Nanobody substitutions against a bacterial glycosyltransferase

A glutamate on a helix of the target, a bacterial glycosyltransferase, stood out at this site, surrounded by charged and aromatic side chains of the starting nanobody. All structures and binding outcomes here were computed rather than measured.

Target sequence: MPAYNAADTIHESIMSVLEQTFTDFRLYVVNDCSTDKTKDVIMSFSDKRIVYIENNINLGVSESRNLGIKESRGKYIAFLDSDDLWKSEKLEIQYNLLLEGWDIVCSNYQTFSGSPDNILNLRISPEVISYKEMLKSNFIGNLTGIYNSDKLSKIYQNKVGHEDYVMWLELVKKAQKIYCVQESLALYRVTDKSLSSNKVRAMFWQLKIYRNVLGFSLIKSGYYFFFYILYAIHKRK

Starting nanobody sequence: QVQLQESGGGLVQAGGSLRLSCAASGNTFRLSRMGWYRQAPGKEREFVAAIYAEDVTKYADSVKGRFTISRDNAKNTVYLQMNSLKPEDTAVYYCASGSGTYWGQGTQVTVSS

The two are predicted to dock like this:
Amino acid sequence: MPAYNAADTIHESIMSVLEQTFTDFRLYVVNDCSTDKTKDVIMSFSDKRIVYIENNINLGVSESRNLGIKESRGKYIAFLDSDDLWKSEKLEIQYNLLLEGWDIVCSNYQTFSGSPDNILNLRISPEVISYKEMLKSNFIGNLTGIYNSDKLSKIYQNKVGHEDYVMWLELVKKAQKIYCVQESLALYRVTDKSLSSNKVRAMFWQLKIYRNVLGFSLIKSGYYFFFYILYAIHKRK
Amino acid sequence: QVQLQESGGGLVQAGGSLRLSCAASGNTFRLSRMGWYRQAPGKEREFVAAIYAEDVTKYADSVKGRFTISRDNAKNTVYLQMNSLKPEDTAVYYCASGSGTYWGQGTQVTVSS
């Protein structure tokens, strides 16, 4: 859990993890040099499953996640931002699928604003997701994903833009397939800042991922970009 | 509500074969994941095999290469073909759907030495 100036939301986010029906976990909370009461809120918890890590300077969300990944000792790695929530059965449901032999499990999720009761949208992904499908659209909400780090190794987030998407692409390339639980297991907080998206800039970043991060040819990049645009148009309906 | 009914259990000699069936009825609209579990006397219920969307299959290590899960979507039926049976495979076998939301009544499989 990366945290930066999250005093207003982090208590709720931590509580959603501590209240999981599956109890055998460590929660790594990485305070990225917050200037508000974020540290005071984290320190108000007495639960021994919380591991506190503090950055000396603001390193950003990707470096803060990388510190949590590096310090983790569990077989499975999952992610939650300090303003988002998990539903109580999330870890238990996904753990059972990992025991069945899936190496990556995600879920559907809902978006909300203000109160968690104010649901805006349901985000639905295909039940089984291949590497090729992930190249056409980001089907994994980062807050929903969990992977077997013993089998896939720890994969870190590079500062290249859309770092969580690039991490999941690398993971699914190894695992070949992702199982998506067809229930909403998480709540994504929408704010005015998170609503400010540039669709043209998002398309530009997608092309950069194909060409520069993945090293695809112009023809291969054009192929996947065509499908990326089709999925973007379909989602707007 | 989904209802699951197992059949095809029985007594078999070691090295023999059985085919279990699980018929699903009721609202089966979202039954893309179907699984088999087993419980031996005095033991916890354990995963055996599952079939998912795109006919992806997963097996417990103890049954890999011996058991095959399949389904017939037209009949809403899942099958477990059990070959090279061992006395250790003796258990009540349960069919389940979803994330373990719906369970059948179970069918007894007994493997004699």

Numbering ran sequentially along each chain, not by an antibody scheme. The glutamate, target E100, met binder R33 in CDR1, Y52 and K58 in CDR2, and Y37 and F47 in the framework. Each trial was built on and compared with the best design so far, called the reference.

Trial 1. Y52F and K58F changed the binder's CDR2. Y52 had hydrogen-bonded to target E100 and W102 and rested against W102 and Y179, while K58 had lain along target E100, G101 and W102. Predicted binding was judged far worse than the reference's. F52 touched target L97, W102 and Y179 without hydrogen bonds, and F58 kept the lysine's neighbours. Losing the hydroxyl or the positive charge could have been responsible.

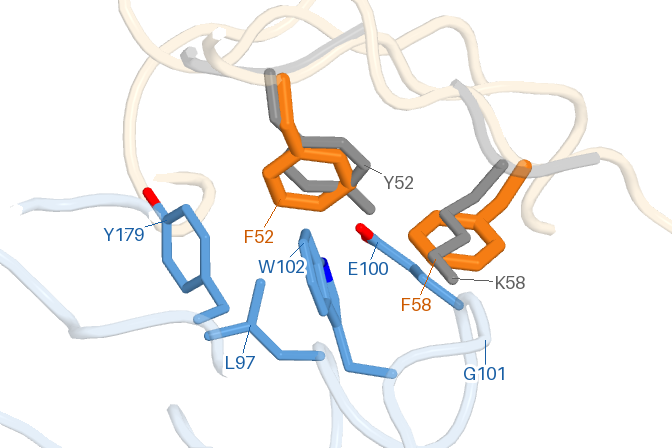
Y52F and K58F, with old side chains in gray, new ones in orange, and target L97, E100, G101, W102 and Y179 in blue. In every panel, a dashed line is a polar contact in that particular model; some don't hold up in repeat predictions, and the text doesn't count them.

Trial 2. R33N replaced the binder arginine that formed a salt bridge with target E100, and A50H enlarged a CDR2 alanine that grazed the same glutamate. Predicted affinity was greatly diminished. No reliable pose emerged, so the lost charge and crowding by histidine remained only possible causes.

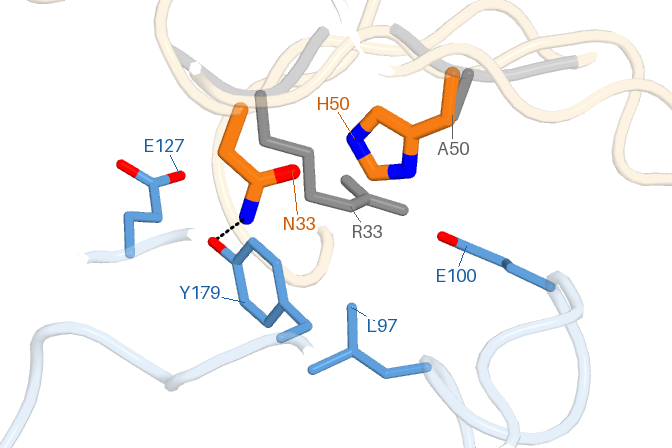
R33N and A50H beside target L97, E100, E127 and Y179.

Trial 3. A53L enlarged a CDR2 alanine that sat against E127, in a target loop. Adding it was expected to make binding weaker. Leucine still touched E127 but found no new partner, suggesting that extra hydrocarbon was poorly suited beside a carboxylate.

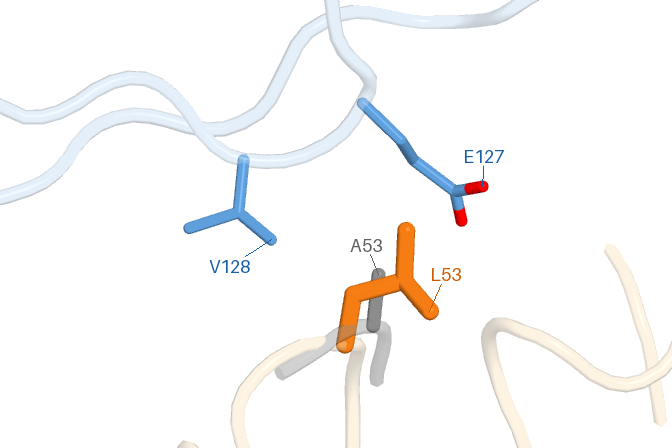
A53L beside target E127 and V128.

Trial 4. A53F put an aromatic ring in place of the same alanine next to target E127. With it, the nanobody likely ranked below the reference in modelled binding. Phenylalanine, like leucine, contacted only E127. Both results suggested that hydrophobic bulk here crowded the glutamate or screened it from water.

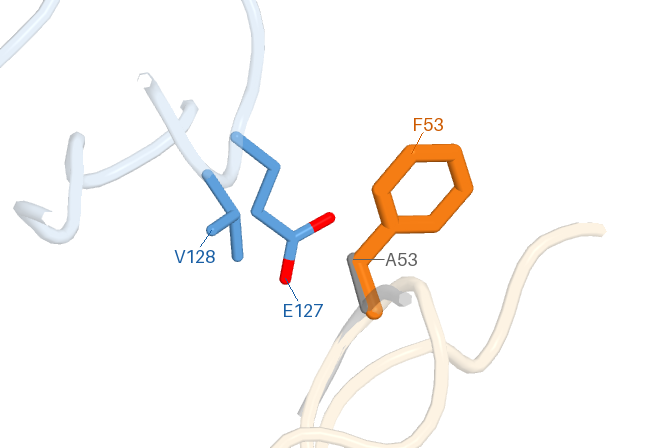
A53F beside target E127 and V128.

Trial 5. V56D introduced an acid where the CDR2 valine had leaned on target W102 and K177. Our model suggested that it hindered recognition of the target. Aspartate formed a salt bridge with K177 but lost the tryptophan contact. The ion pair apparently did not repay the loss of nonpolar packing.

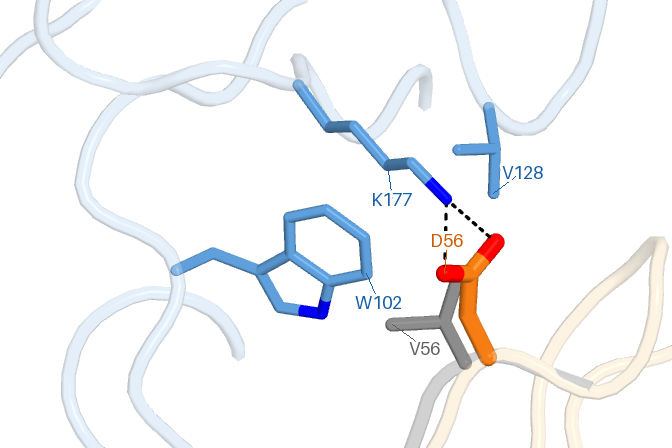
V56D with target W102, V128 and K177.

Trial 6. Y52H was combined with A53L, replacing the tyrosine that hydrogen-bonded to target E100 and W102 and the alanine beside target E127. The computed result was much weaker binding. The variant could not be placed with confidence. A53L alone had cost less, so histidine probably added to the damage, perhaps by falling short of the tyrosine's partners.

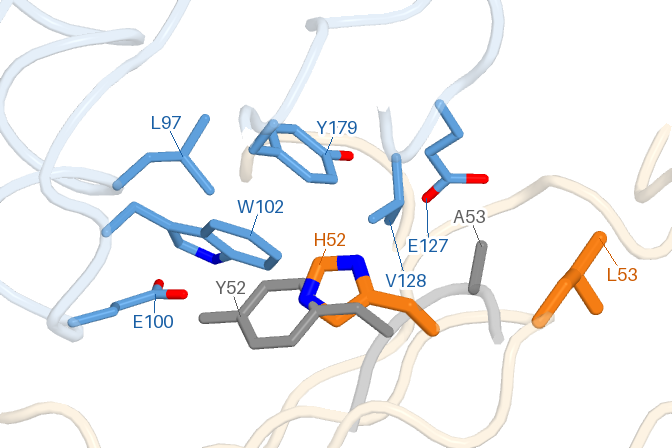
Y52H and A53L with target L97, E100, W102, E127, V128 and Y179.

Trial 7. R33Y and K58H exchanged two basic binder residues, the first paired with target E100 and the second lying across E100, G101 and W102. Against the reference, predicted binding was judged worse. Y33 touched target L97 and E100 and hydrogen-bonded to the latter. H58 bonded to the E100 backbone and stayed against G101 and W102, while binder V56 lost target K177. Neutral hydrogen bonds seemed an incomplete replacement for positive charge, although neither substitution was isolated.

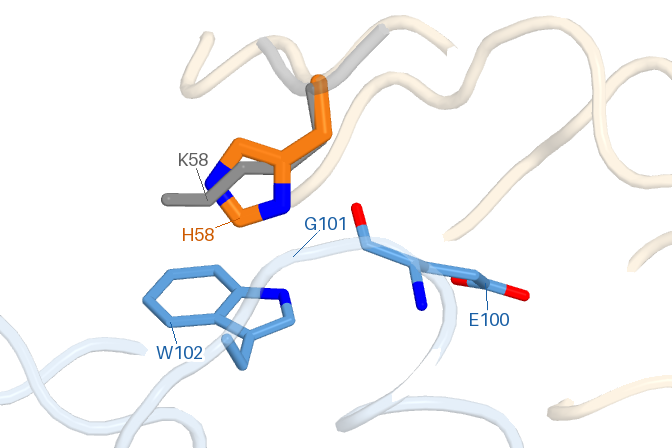
K58H with target E100, G101 and W102.

Trial 8. R30K altered a CDR1 residue with no lasting target contact, and Y52E removed the ring and hydroxyl that engaged target E100, W102 and Y179. Modelled affinity fell far below the reference's. There was no dependable pose to inspect. Placing an acid near target E100 while removing aromatic packing was the likelier cause, but R30K could not be cleared.

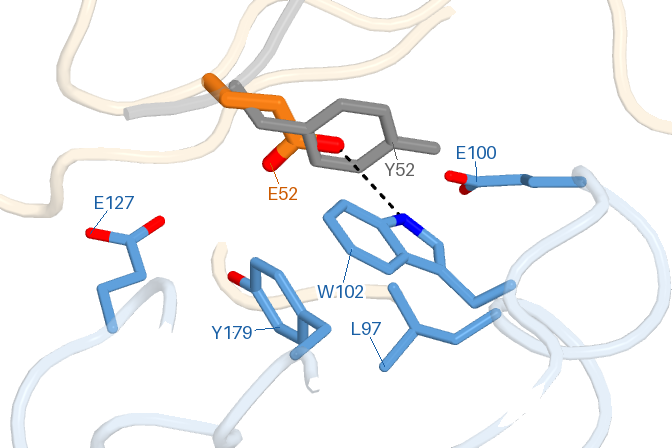
Y52E with target L97, E100, W102, E127 and Y179.

Trial 9. S99T and G100R changed the binder's CDR3, where the serine had only brushed target I93 and the glycine had made no consistent contact. Together they were expected to make binding tighter. T99 settled against target strand residues Y179 and V181. Binder R100 formed salt bridges with target E89 and E183 and lay against I93 and E183. Arginine's long stem and charged tip plausibly suited this mixed nonpolar and acidic patch, though threonine's extra methyl may also have helped. Binder V56 lost its contact with target K177. Both substitutions were carried forward in the new reference.

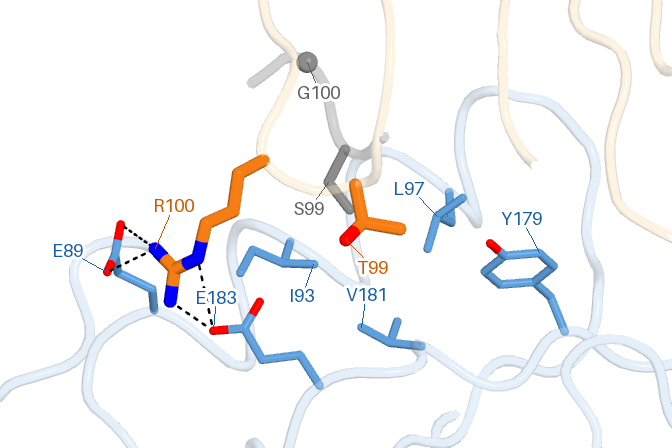
S99T and G100R with target E89, I93, L97, Y179, V181 and E183.

Trial 10. S32R replaced a CDR1 serine hydrogen-bonded to target E127, and Y52N replaced the tyrosine bonded to target E100 and W102. With both, the nanobody likely ranked far below the reference in predicted binding. Its pose was uncertain. Loss of the tyrosine fitted the earlier results, but the bulky arginine may have contributed.

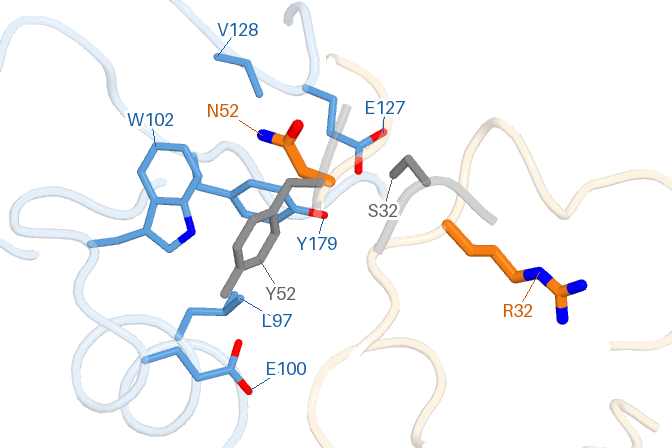
Y52N and S32R, laid onto the earlier design's pose, with target L97, E100, W102, E127, V128 and Y179.

Trial 11. S32T and R33K changed the CDR1 residues that supplied a hydrogen bond to target E127 and a salt bridge to target E100, respectively. Our model suggested that recognition was essentially unaffected. K33 preserved the salt bridge, while T32 only skimmed E127. Either positive side chain appeared to serve at position 33, and the serine's bond seemed dispensable. The reference was unchanged.

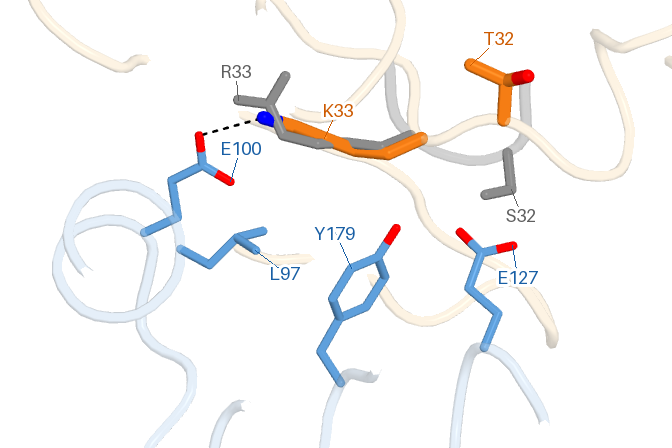
R33K and S32T with target L97, E100, E127 and Y179.

Trial 12. K58V shortened the CDR2 lysine, which in this reference rested on target G101 and W102. Computed binding was much weaker. Valine touched target E100 instead of those loop residues. A short, branched side chain probably could not reach across the loop, and it offered no positive charge near the glutamate.

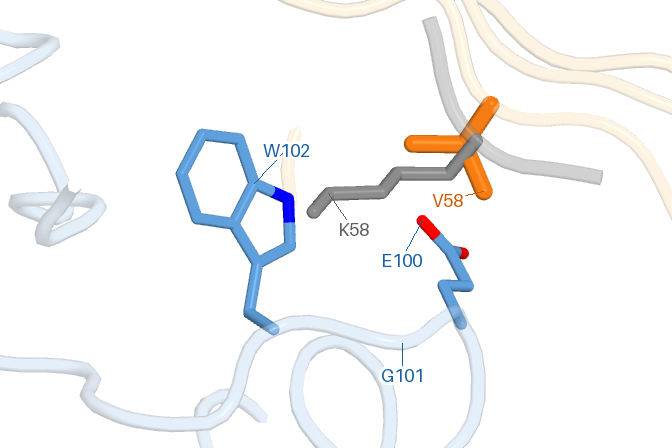
K58V with target E100, G101 and W102.

Trial 13. T101Y replaced a CDR3 threonine that had no persistent contact with the target. The variant's predicted binding was judged better than the reference's. Binder Y101 lay against target N96 and hydrogen-bonded to target E100. The ring apparently spanned a gap to the helix that threonine could not, bringing another donor to the glutamate. T101Y joined the reference.

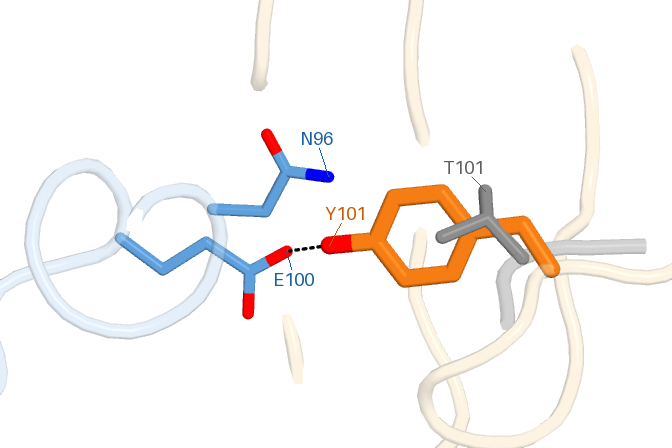
T101Y with target N96 and E100.

Trial 14. T99I removed the hydroxyl from binder T99, which by then rested against target L97 and Y179. Predicted affinity stayed about level with the reference's. I99 contacted target I93 and E183 instead, binder R100 lost target I93, and binder V56 gained target V128. The packing seemed to have been redistributed without net benefit, and T99 was kept.

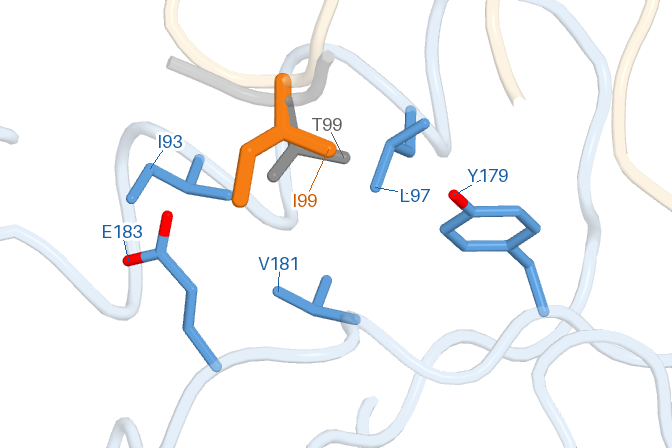
T99I with target I93, L97, Y179, V181 and E183.

Trial 15. R33L replaced the arginine paired with target E100, and V56M lengthened the valine touching target W102. Adding them was expected to make binding far weaker. L33 made only glancing contact with target L97, E127 and Y179, while M56 reached target W102, V128 and K177. Binder T99 traded target Y179 for I93. The missing salt bridge was the likeliest explanation, though methionine's effect was not isolated.

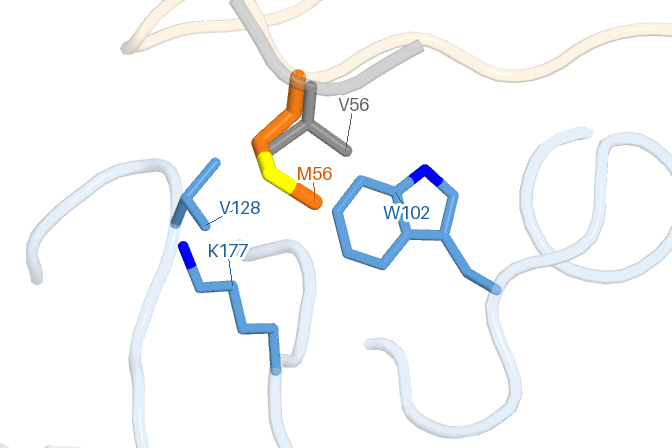
V56M with target W102, V128 and K177.

The best design was the trial 13 reference, carrying S99T, G100R and T101Y. Its predicted binding was far better than the starting nanobody's, and its interface was modelled with confidence.

Final sequence: QVQLQESGGGLVQAGGSLRLSCAASGNTFRLSRMGWYRQAPGKEREFVAAIYAEDVTKYADSVKGRFTISRDNAKNTVYLQMNSLKPEDTAVYYCASGTRYYWGQGTQVTVSS

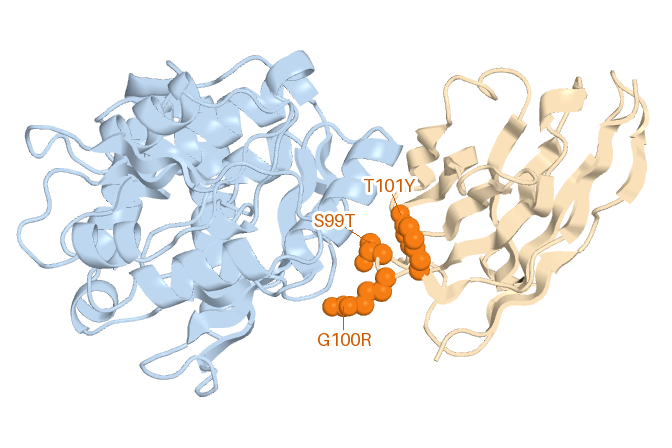
The final complex, with the target in pale blue, the binder in pale orange, and the side chains from S99T, G100R and T101Y as orange spheres.

The predictions favored a binder that surrounded target E100 with a positive charge at position 33, arginine or lysine, and tyrosine hydroxyls at 52 and 101. Framework Y37 and F47 also engaged this glutamate but were never varied. In CDR2, they favored a small residue at 53, nonpolar valine at 56 against target W102, and lysine at 58 along the target loop. In CDR3, they favored threonine or isoleucine at 99 together with arginine at 100, facing target E89 and E183.

The predictions argued against hydrophobic bulk at binder position 53, aspartate at 56 and valine at 58. Every variant that removed Y52 or the charge at 33 also fared worse, although each carried a second substitution. The predicted gains came from keeping the core contacts and giving CDR3 positions that had made little or no contact side chains able to reach the target.